The target was a DinB-like domain-containing protein from Bacillaceae, possibly a single domain of the full protein. Its binding site was largely helical, with an adjoining loop and a short stretch of strand.

Target sequence: MESIKQFIFARNAALGTLAKAPEGKWDEMPGSFSNNIRWNAGHIFVSAEGLLHMADSAYNMENSEWAVLFATGTRPSDWPGNVPSAEEITSALQEQMGRIERHFAAKLGDHAAQSIKIGPLEMTTVEAVLQFVTFHEGMHTGIINSLSKTV

The starting binder was an antibody Fv: VH: EVQLVQSGAEVKKPGSSVKVSCKASGGTKIFSIDSWVRQAPGQGLEWMGGILTGYKVANYAQKFQGRVTITADESTSTAYMELSSLRSEDTAVYYCARFEPDIFGFAVEMKSWGQGTLVTVSS VL: NFMLTQPHSVSESPGKTVTISCTRSSGSLGNDDLYWYQQRPGSAPTTVIYRDDEKPSGVPDRFSGSIDSSSNSASLTISGLKTEDEADYYCQSRESRKLALVFGGGTKLTVL

A model of the two together, with the target as the first chain:
């Protein structure tokens, strides 16, 4: 269960980093950045949903409509006037942590329903996908921290 | 690099439908945006619609709303575009194009094009 | 909802430099938003510039892309023109929330 413990640690670090981010600064895009704190927070959520659904089709995605706002290849400059609030995103991240723990606790050794390939990395087990979700979240948490210190 | 291979040319009657496939080899099996673009003879490139493959969220150009359906099958790495109620002005080469994520998943890095599928609509 | 405007045609002699413009009608060009495609007669388009100024492997160094925020435009510059550069060139931007691609009308490059 070490992979789930590391995921929970990463999610709590992300939530803690978001909680320290300046309120009202979530949509600032300093310098040559093409995204902001809100995008990175939403991106952590939708990426975990999409990857884990690919790993196990029985894991149902929540808020899948958020993908057009936060998935890879989207950007804040294209957003409509109404986007999920900071509270909505952080609540979704908190709820997602619990869903992932409950759903995957006994499934880490399973073959992924679909093999997932990102460049040279091929992931064929549920655990490999969760490990990538954890790595990816850590990267975006670092970006959120950097944005917080720049805005 | 991803290689995109499309289904072969088709001749269709007005009022019928066509379904064009686009199979990817290499590249990412999730987190891609598959786009469909057509080119009528002597004309420029025209976007028809796209899909976020892993999320199965599709959107279409207003001109094609109600006539076009874009789907993806991640298990076979194949996207499909179906255009119904064909008219003679739908005669065009139909391309699929794929945006791949960068290795970190931050942004779309590169776009690959299929070879094109000629669809001829005539009586 | 915006348009991308390109000149209909440009021509230049081998060995010279040409610049093809692409101007957005409303709203600002975003960072990493602009793509350029080359299409030779009878062929599918191929990517020559992505994300404003980046090149896929295999694209010659004489191709370059740039953004000018003050004019809300992008440019494709081809130096040391060769006869094989004769093609149609399309710029493309996107409206990512709608998954929409917006193409310029295309520029026919003639190498005389």

Binder residues are marked VH or VL, and unmarked residues belong to the target. Numbering runs sequentially along each chain rather than following an antibody scheme. All structures and binding effects here were computed, not measured.

## Trial 1: VH G27L

VH G27, in CDR-H1, only grazed K117. With leucine there, the modelled interaction became far weaker, and no reliable pose emerged. The loop may have needed glycine's flexibility or small size.

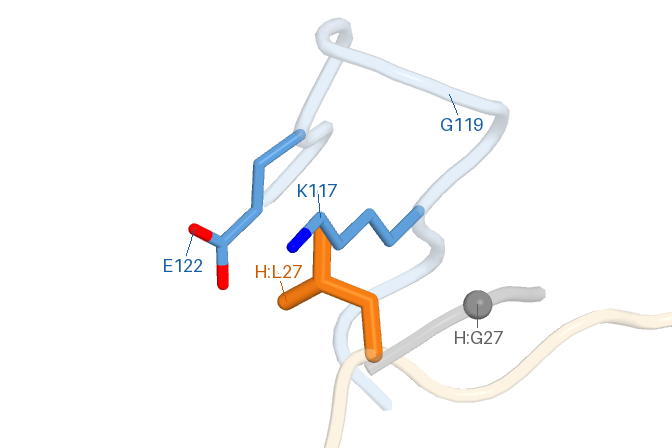
VH G27L laid onto the earlier pose, with the old residue gray, the new one orange and target K117, G119 and E122 blue. Dashes in these pictures mark polar contacts in a single prediction; the description keeps to bonds found in a majority of the models.

## Trial 2: VH Y55F and F106L

VH Y55, in CDR-H2, hydrogen-bonded to the V46 backbone and lay against V46, G50, A67 and A71. VH F106, in CDR-H3, touched H140 and I143. Together the edits weakened the modelled interaction.

VH F55 kept much of the packing but had no hydroxyl for the hydrogen bond, while VH L106 traded H140 for W39. The lost bond was a plausible cause, though it was not isolated.

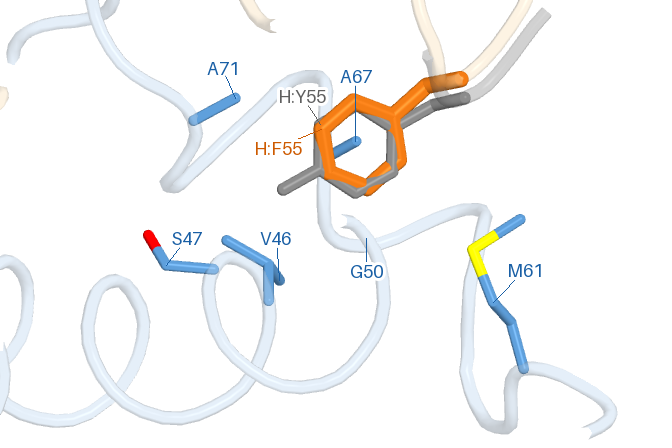
VH Y55F beside target V46, G50, M61, A67 and A71.

## Trial 3: VL G30K and S96Q

VL G30, in CDR-L1, had no stable contact. VL S96, in CDR-L3, touched T74 and hydrogen-bonded to D78 and the R75 backbone. The result was a much weaker modelled interaction, without a dependable pose. Glutamine may have been too long for serine's close polar network, or lysine may have disturbed CDR-L1.

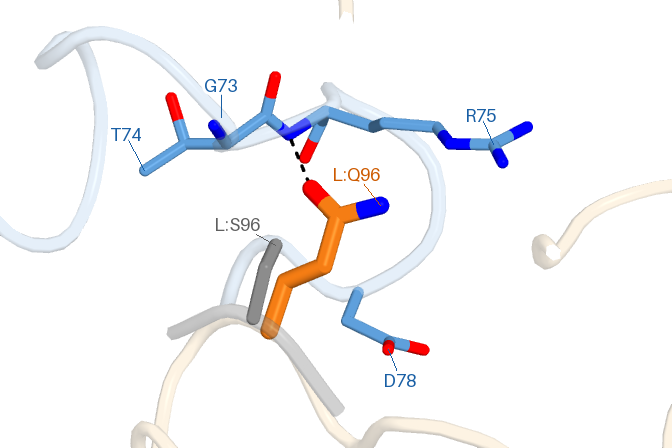
VL S96Q near target G73, T74, R75 and D78.

## Trial 4: VH K29S and P101A

VH K29, in CDR-H1, brushed M54, S115 and K117, and VH P101, in CDR-H3, rested on T72. The modelled interaction was about as strong as before, so the starting design remained the current lead.

Both new residues made only glancing contacts. Nearby, VH F31 left S47 and L51 for I118, while VH T28 gained M54 and VH I30 gained S47. Gains and losses may have cancelled.

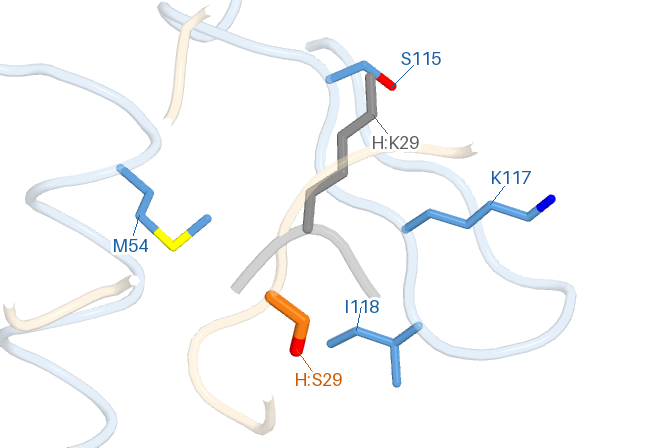
VH K29S with target M54, S115, K117 and I118.

## Trial 5: VH V57D

VH V57, in CDR-H2, sat against V68. Aspartate weakened the modelled interaction sharply, and the binder could not be placed with confidence. Putting a charge against a nonpolar side chain probably cost hydration without supplying a polar partner.

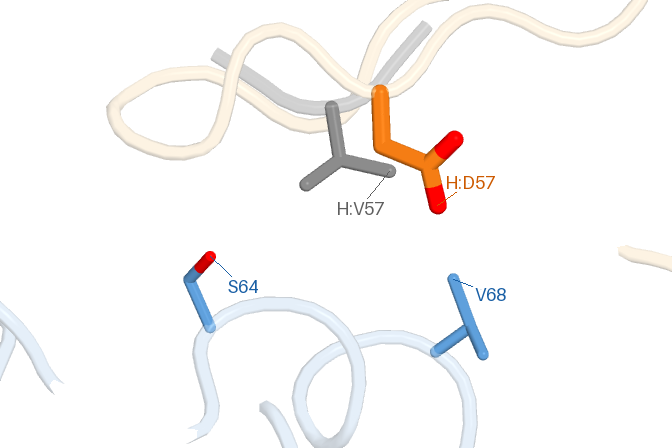
VH V57D facing target S64 and V68.

## Trial 6: VL D32S

VL D32, in CDR-L1, made no lasting contact with the target. The modelled interaction grew stronger with serine, and this variant became the current lead.

VL S32 made no lasting contact either. VL R97 gained W79 and VL D33 lost its packing against R75, but these shifts did not clearly explain the gain.

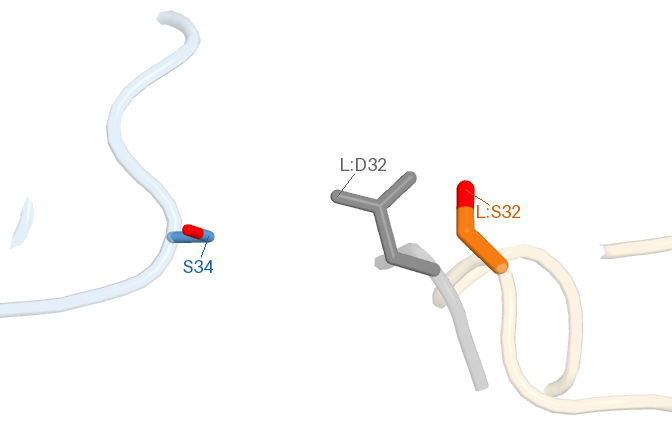
VL D32S with target S34.

## Trial 7: VL R97S

VL R97, in CDR-L3, lay across L69, D78, W79 and P80. Shortening it strengthened the modelled interaction, and the edit was kept.

VL S97 touched D78 and hydrogen-bonded to its backbone, while VL L99 reached V68. A small polar residue may have let the loop settle more closely than arginine allowed.

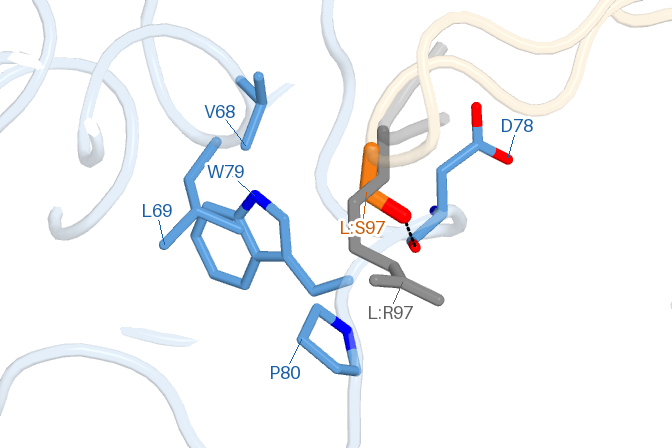
VL R97S among target V68, L69, D78, W79 and P80.

## Trial 8: VH F31D, VH G54V and VL E95V

VH F31, in CDR-H1, contacted G50, L51 and M54. VH G54, in CDR-H2, skimmed H53 and M61, and VL E95, in CDR-L3, just reached D78. The trio gave a stronger modelled interaction and was carried forward.

VH D31 hydrogen-bonded to T72, VH V54 took over the packing against G50 and M54, and VL V95 rested on D78. The gain could have come from the new bond, the valine packing or the removal of a negative charge near D78. No edit could be credited alone.

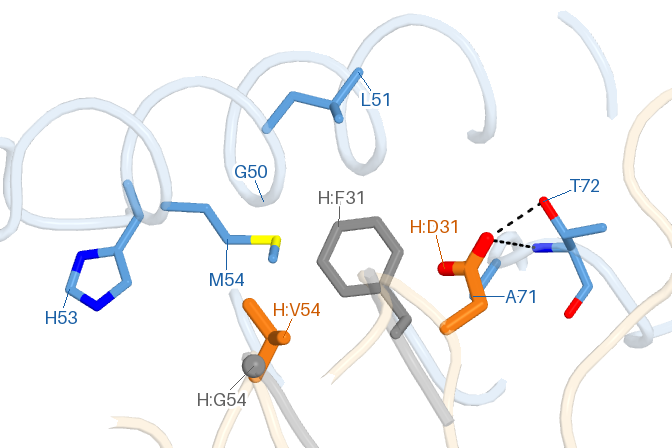
VH F31D and G54V with target G50, L51, H53, M54, A71 and T72.

## Trial 9: VH I30F and G105R

VH I30, in CDR-H1, touched S47, G50, L51 and M54, whereas VH G105, in CDR-H3, had no stable contact in the current lead. The modelled interaction strengthened, and both edits were retained.

VH F30 covered S47, L51 and M54, and VH R105 found no steady partner. VH T28 gained a hydrogen bond to the K117 backbone, and VL R24 no longer sat near the like-charged R75. The ring probably suited this mostly nonpolar patch, though arginine may have acted indirectly.

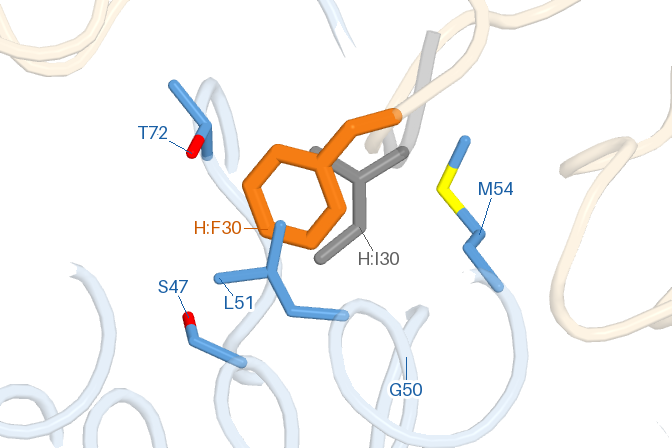
VH I30F beside target S47, G50, L51 and M54.

## Trial 10: VH I103L

VH I103, in CDR-H3, leaned on I118. Leucine left the modelled interaction essentially unchanged and was not adopted. It touched F132 instead, apparently exchanging one hydrophobic contact for a comparable one.

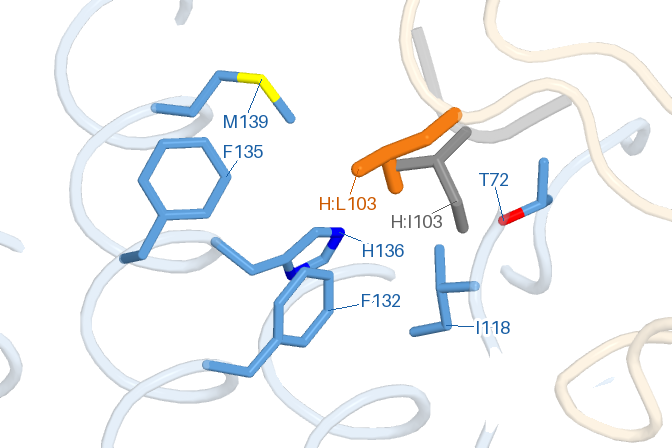
VH I103L near target I118, F132, F135 and M139.

## Trial 11: VL N31D

VL N31, in CDR-L1, made marginal contact with R75. The strength of the modelled interaction held steady, and the current lead stood. Aspartate also only grazed R75, probably too loosely for the opposite charges to help.

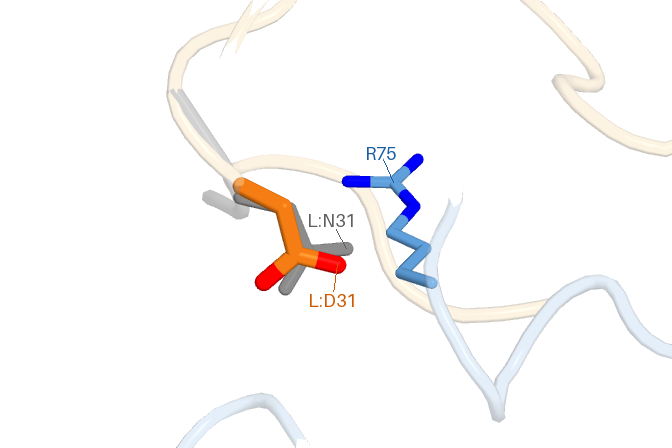
VL N31D with target R75.

## Trial 12: VH V54W

VH V54 sat against G50 and M54. A weaker modelled interaction followed the edit, so valine stayed.

Tryptophan kept both contacts and added a hydrogen bond to the G50 backbone, but VH V57 lost S64. The bulky ring may have displaced CDR-H2 enough to outweigh the new bond.

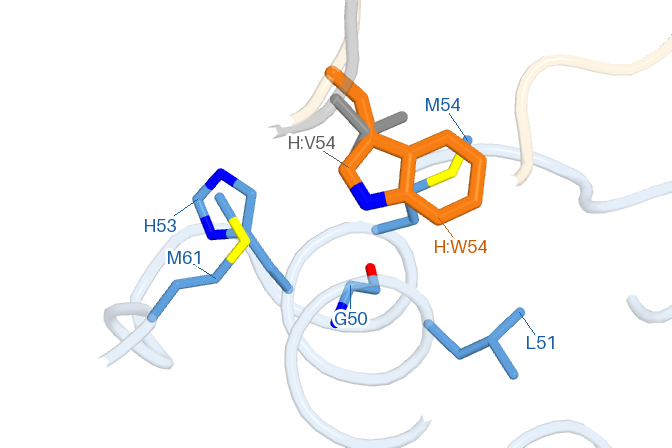
VH V54W beside target G50, H53, M54 and M61.

## Trial 13: VH L52I, A58T and F106D

In CDR-H2, VH L52 touched A67 and V68, and VH A58 had no regular partner. VH F106 lay against W39, H140 and I143. The modelled interaction came out much the same, and none of the edits was kept.

VH I52 preserved leucine's contacts, and VH T58 gained none. VH D106 retained W39 and hydrogen-bonded to N35 and, backbone to backbone, to G73. These bonds may have offset the lost aromatic packing.

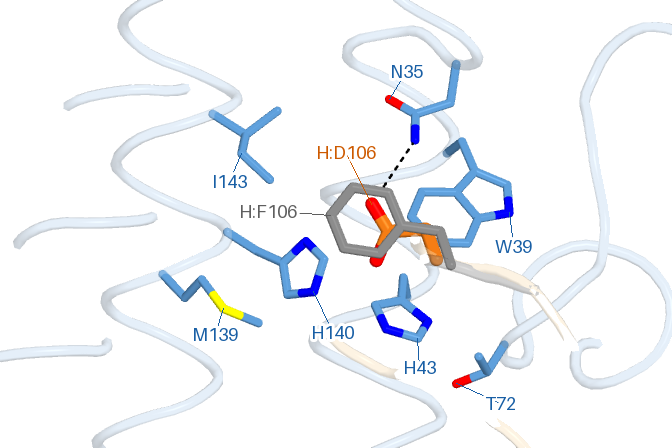
VH F106D among target N35, W39, H140 and I143.

## Trial 14: VH F30Y, L52K and F106W

VH F30 covered S47, L51 and M54, VH L52 met A67 and V68, and VH F106 touched W39, H140 and I143. This combination made the modelled interaction weaker and was dropped.

VH Y30 lost S47 and VH K52 lost V68, while VH W106 kept its packing and added hydrogen bonds to H140 and G73. Extra polarity at the first two positions may have cost more than those bonds returned, but the effects were not separated.

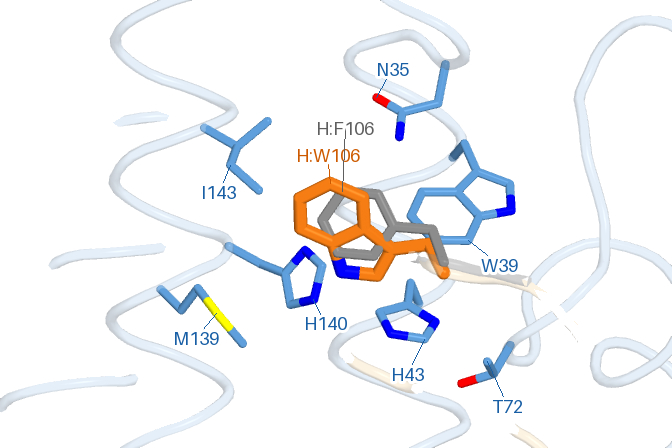
VH F106W with target W39, H43, H140 and I143.

## Trial 15: VH P101S

VH P101 rested on T72. Serine made no appreciable difference to the modelled interaction, so proline remained. The T72 contact survived, suggesting that it did not require proline's ring.

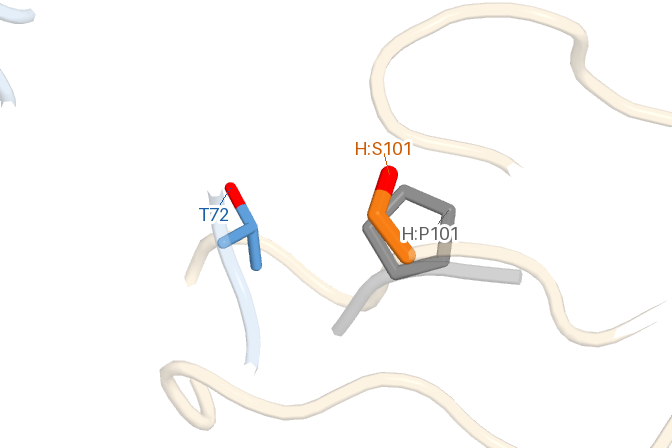
VH P101S next to target T72.

## Trial 16: VH F106S

The ring of VH F106 contacted W39, H140 and I143. With serine, the modelled interaction stayed about level, and the current lead was unchanged.

VH S106 kept W39 and formed a backbone hydrogen bond with G73. That bond may have compensated for the ring, or the H140 and I143 contacts may have contributed little.

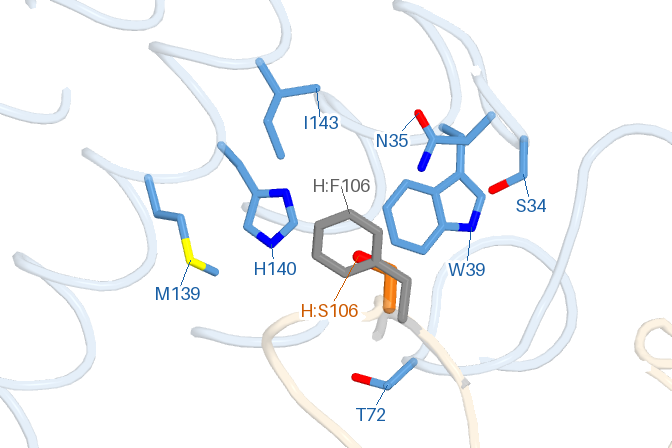
VH F106S near target N35, W39, H140 and I143.

## The resulting design

The best design came from trial 9: VH: EVQLVQSGAEVKKPGSSVKVSCKASGGTKFDSIDSWVRQAPGQGLEWMGGILTVYKVANYAQKFQGRVTITADESTSTAYMELSSLRSEDTAVYYCARFEPDIFRFAVEMKSWGQGTLVTVSS VL: NFMLTQPHSVSESPGKTVTISCTRSSGSLGNSDLYWYQQRPGSAPTTVIYRDDEKPSGVPDRFSGSIDSSSNSASLTISGLKTEDEADYYCQSRVSSKLALVFGGGTKLTVL

It carried VH I30F, F31D, G54V and G105R, with VL D32S, E95V and R97S. Its modelled interaction was far stronger than the starting design's, and its interface was confidently predicted.

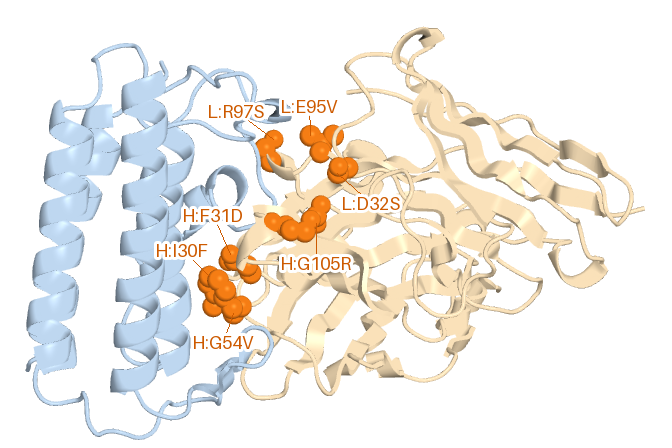
The final complex, with the target pale blue, the binder pale orange and side chains that differ from the start as orange spheres.

## What the predictions favored

On the helical surface from V46 to V68, the predictions favored nonpolar packing from VH F30, L52, V54 and V57, along with VH Y55 and its hydrogen bond to the target backbone. Along the loop from T72 to D78, they favored short polar side chains at VH D31, VL S96 and VL S97, beside VL V95 and a salt bridge from VL D33 to R75. Several of these preferences rested on combined edits. VH positions 101, 103 and 106 were more tolerant, and the last did not need an aromatic ring.

The clearest things to avoid were aspartate at VH 57, leucine in place of VH G27 and tryptophan's bulk at VH 54. With less certainty, the predictions also argued against lengthening VL S96, removing the VH Y55 hydroxyl or placing a charge at VH 52.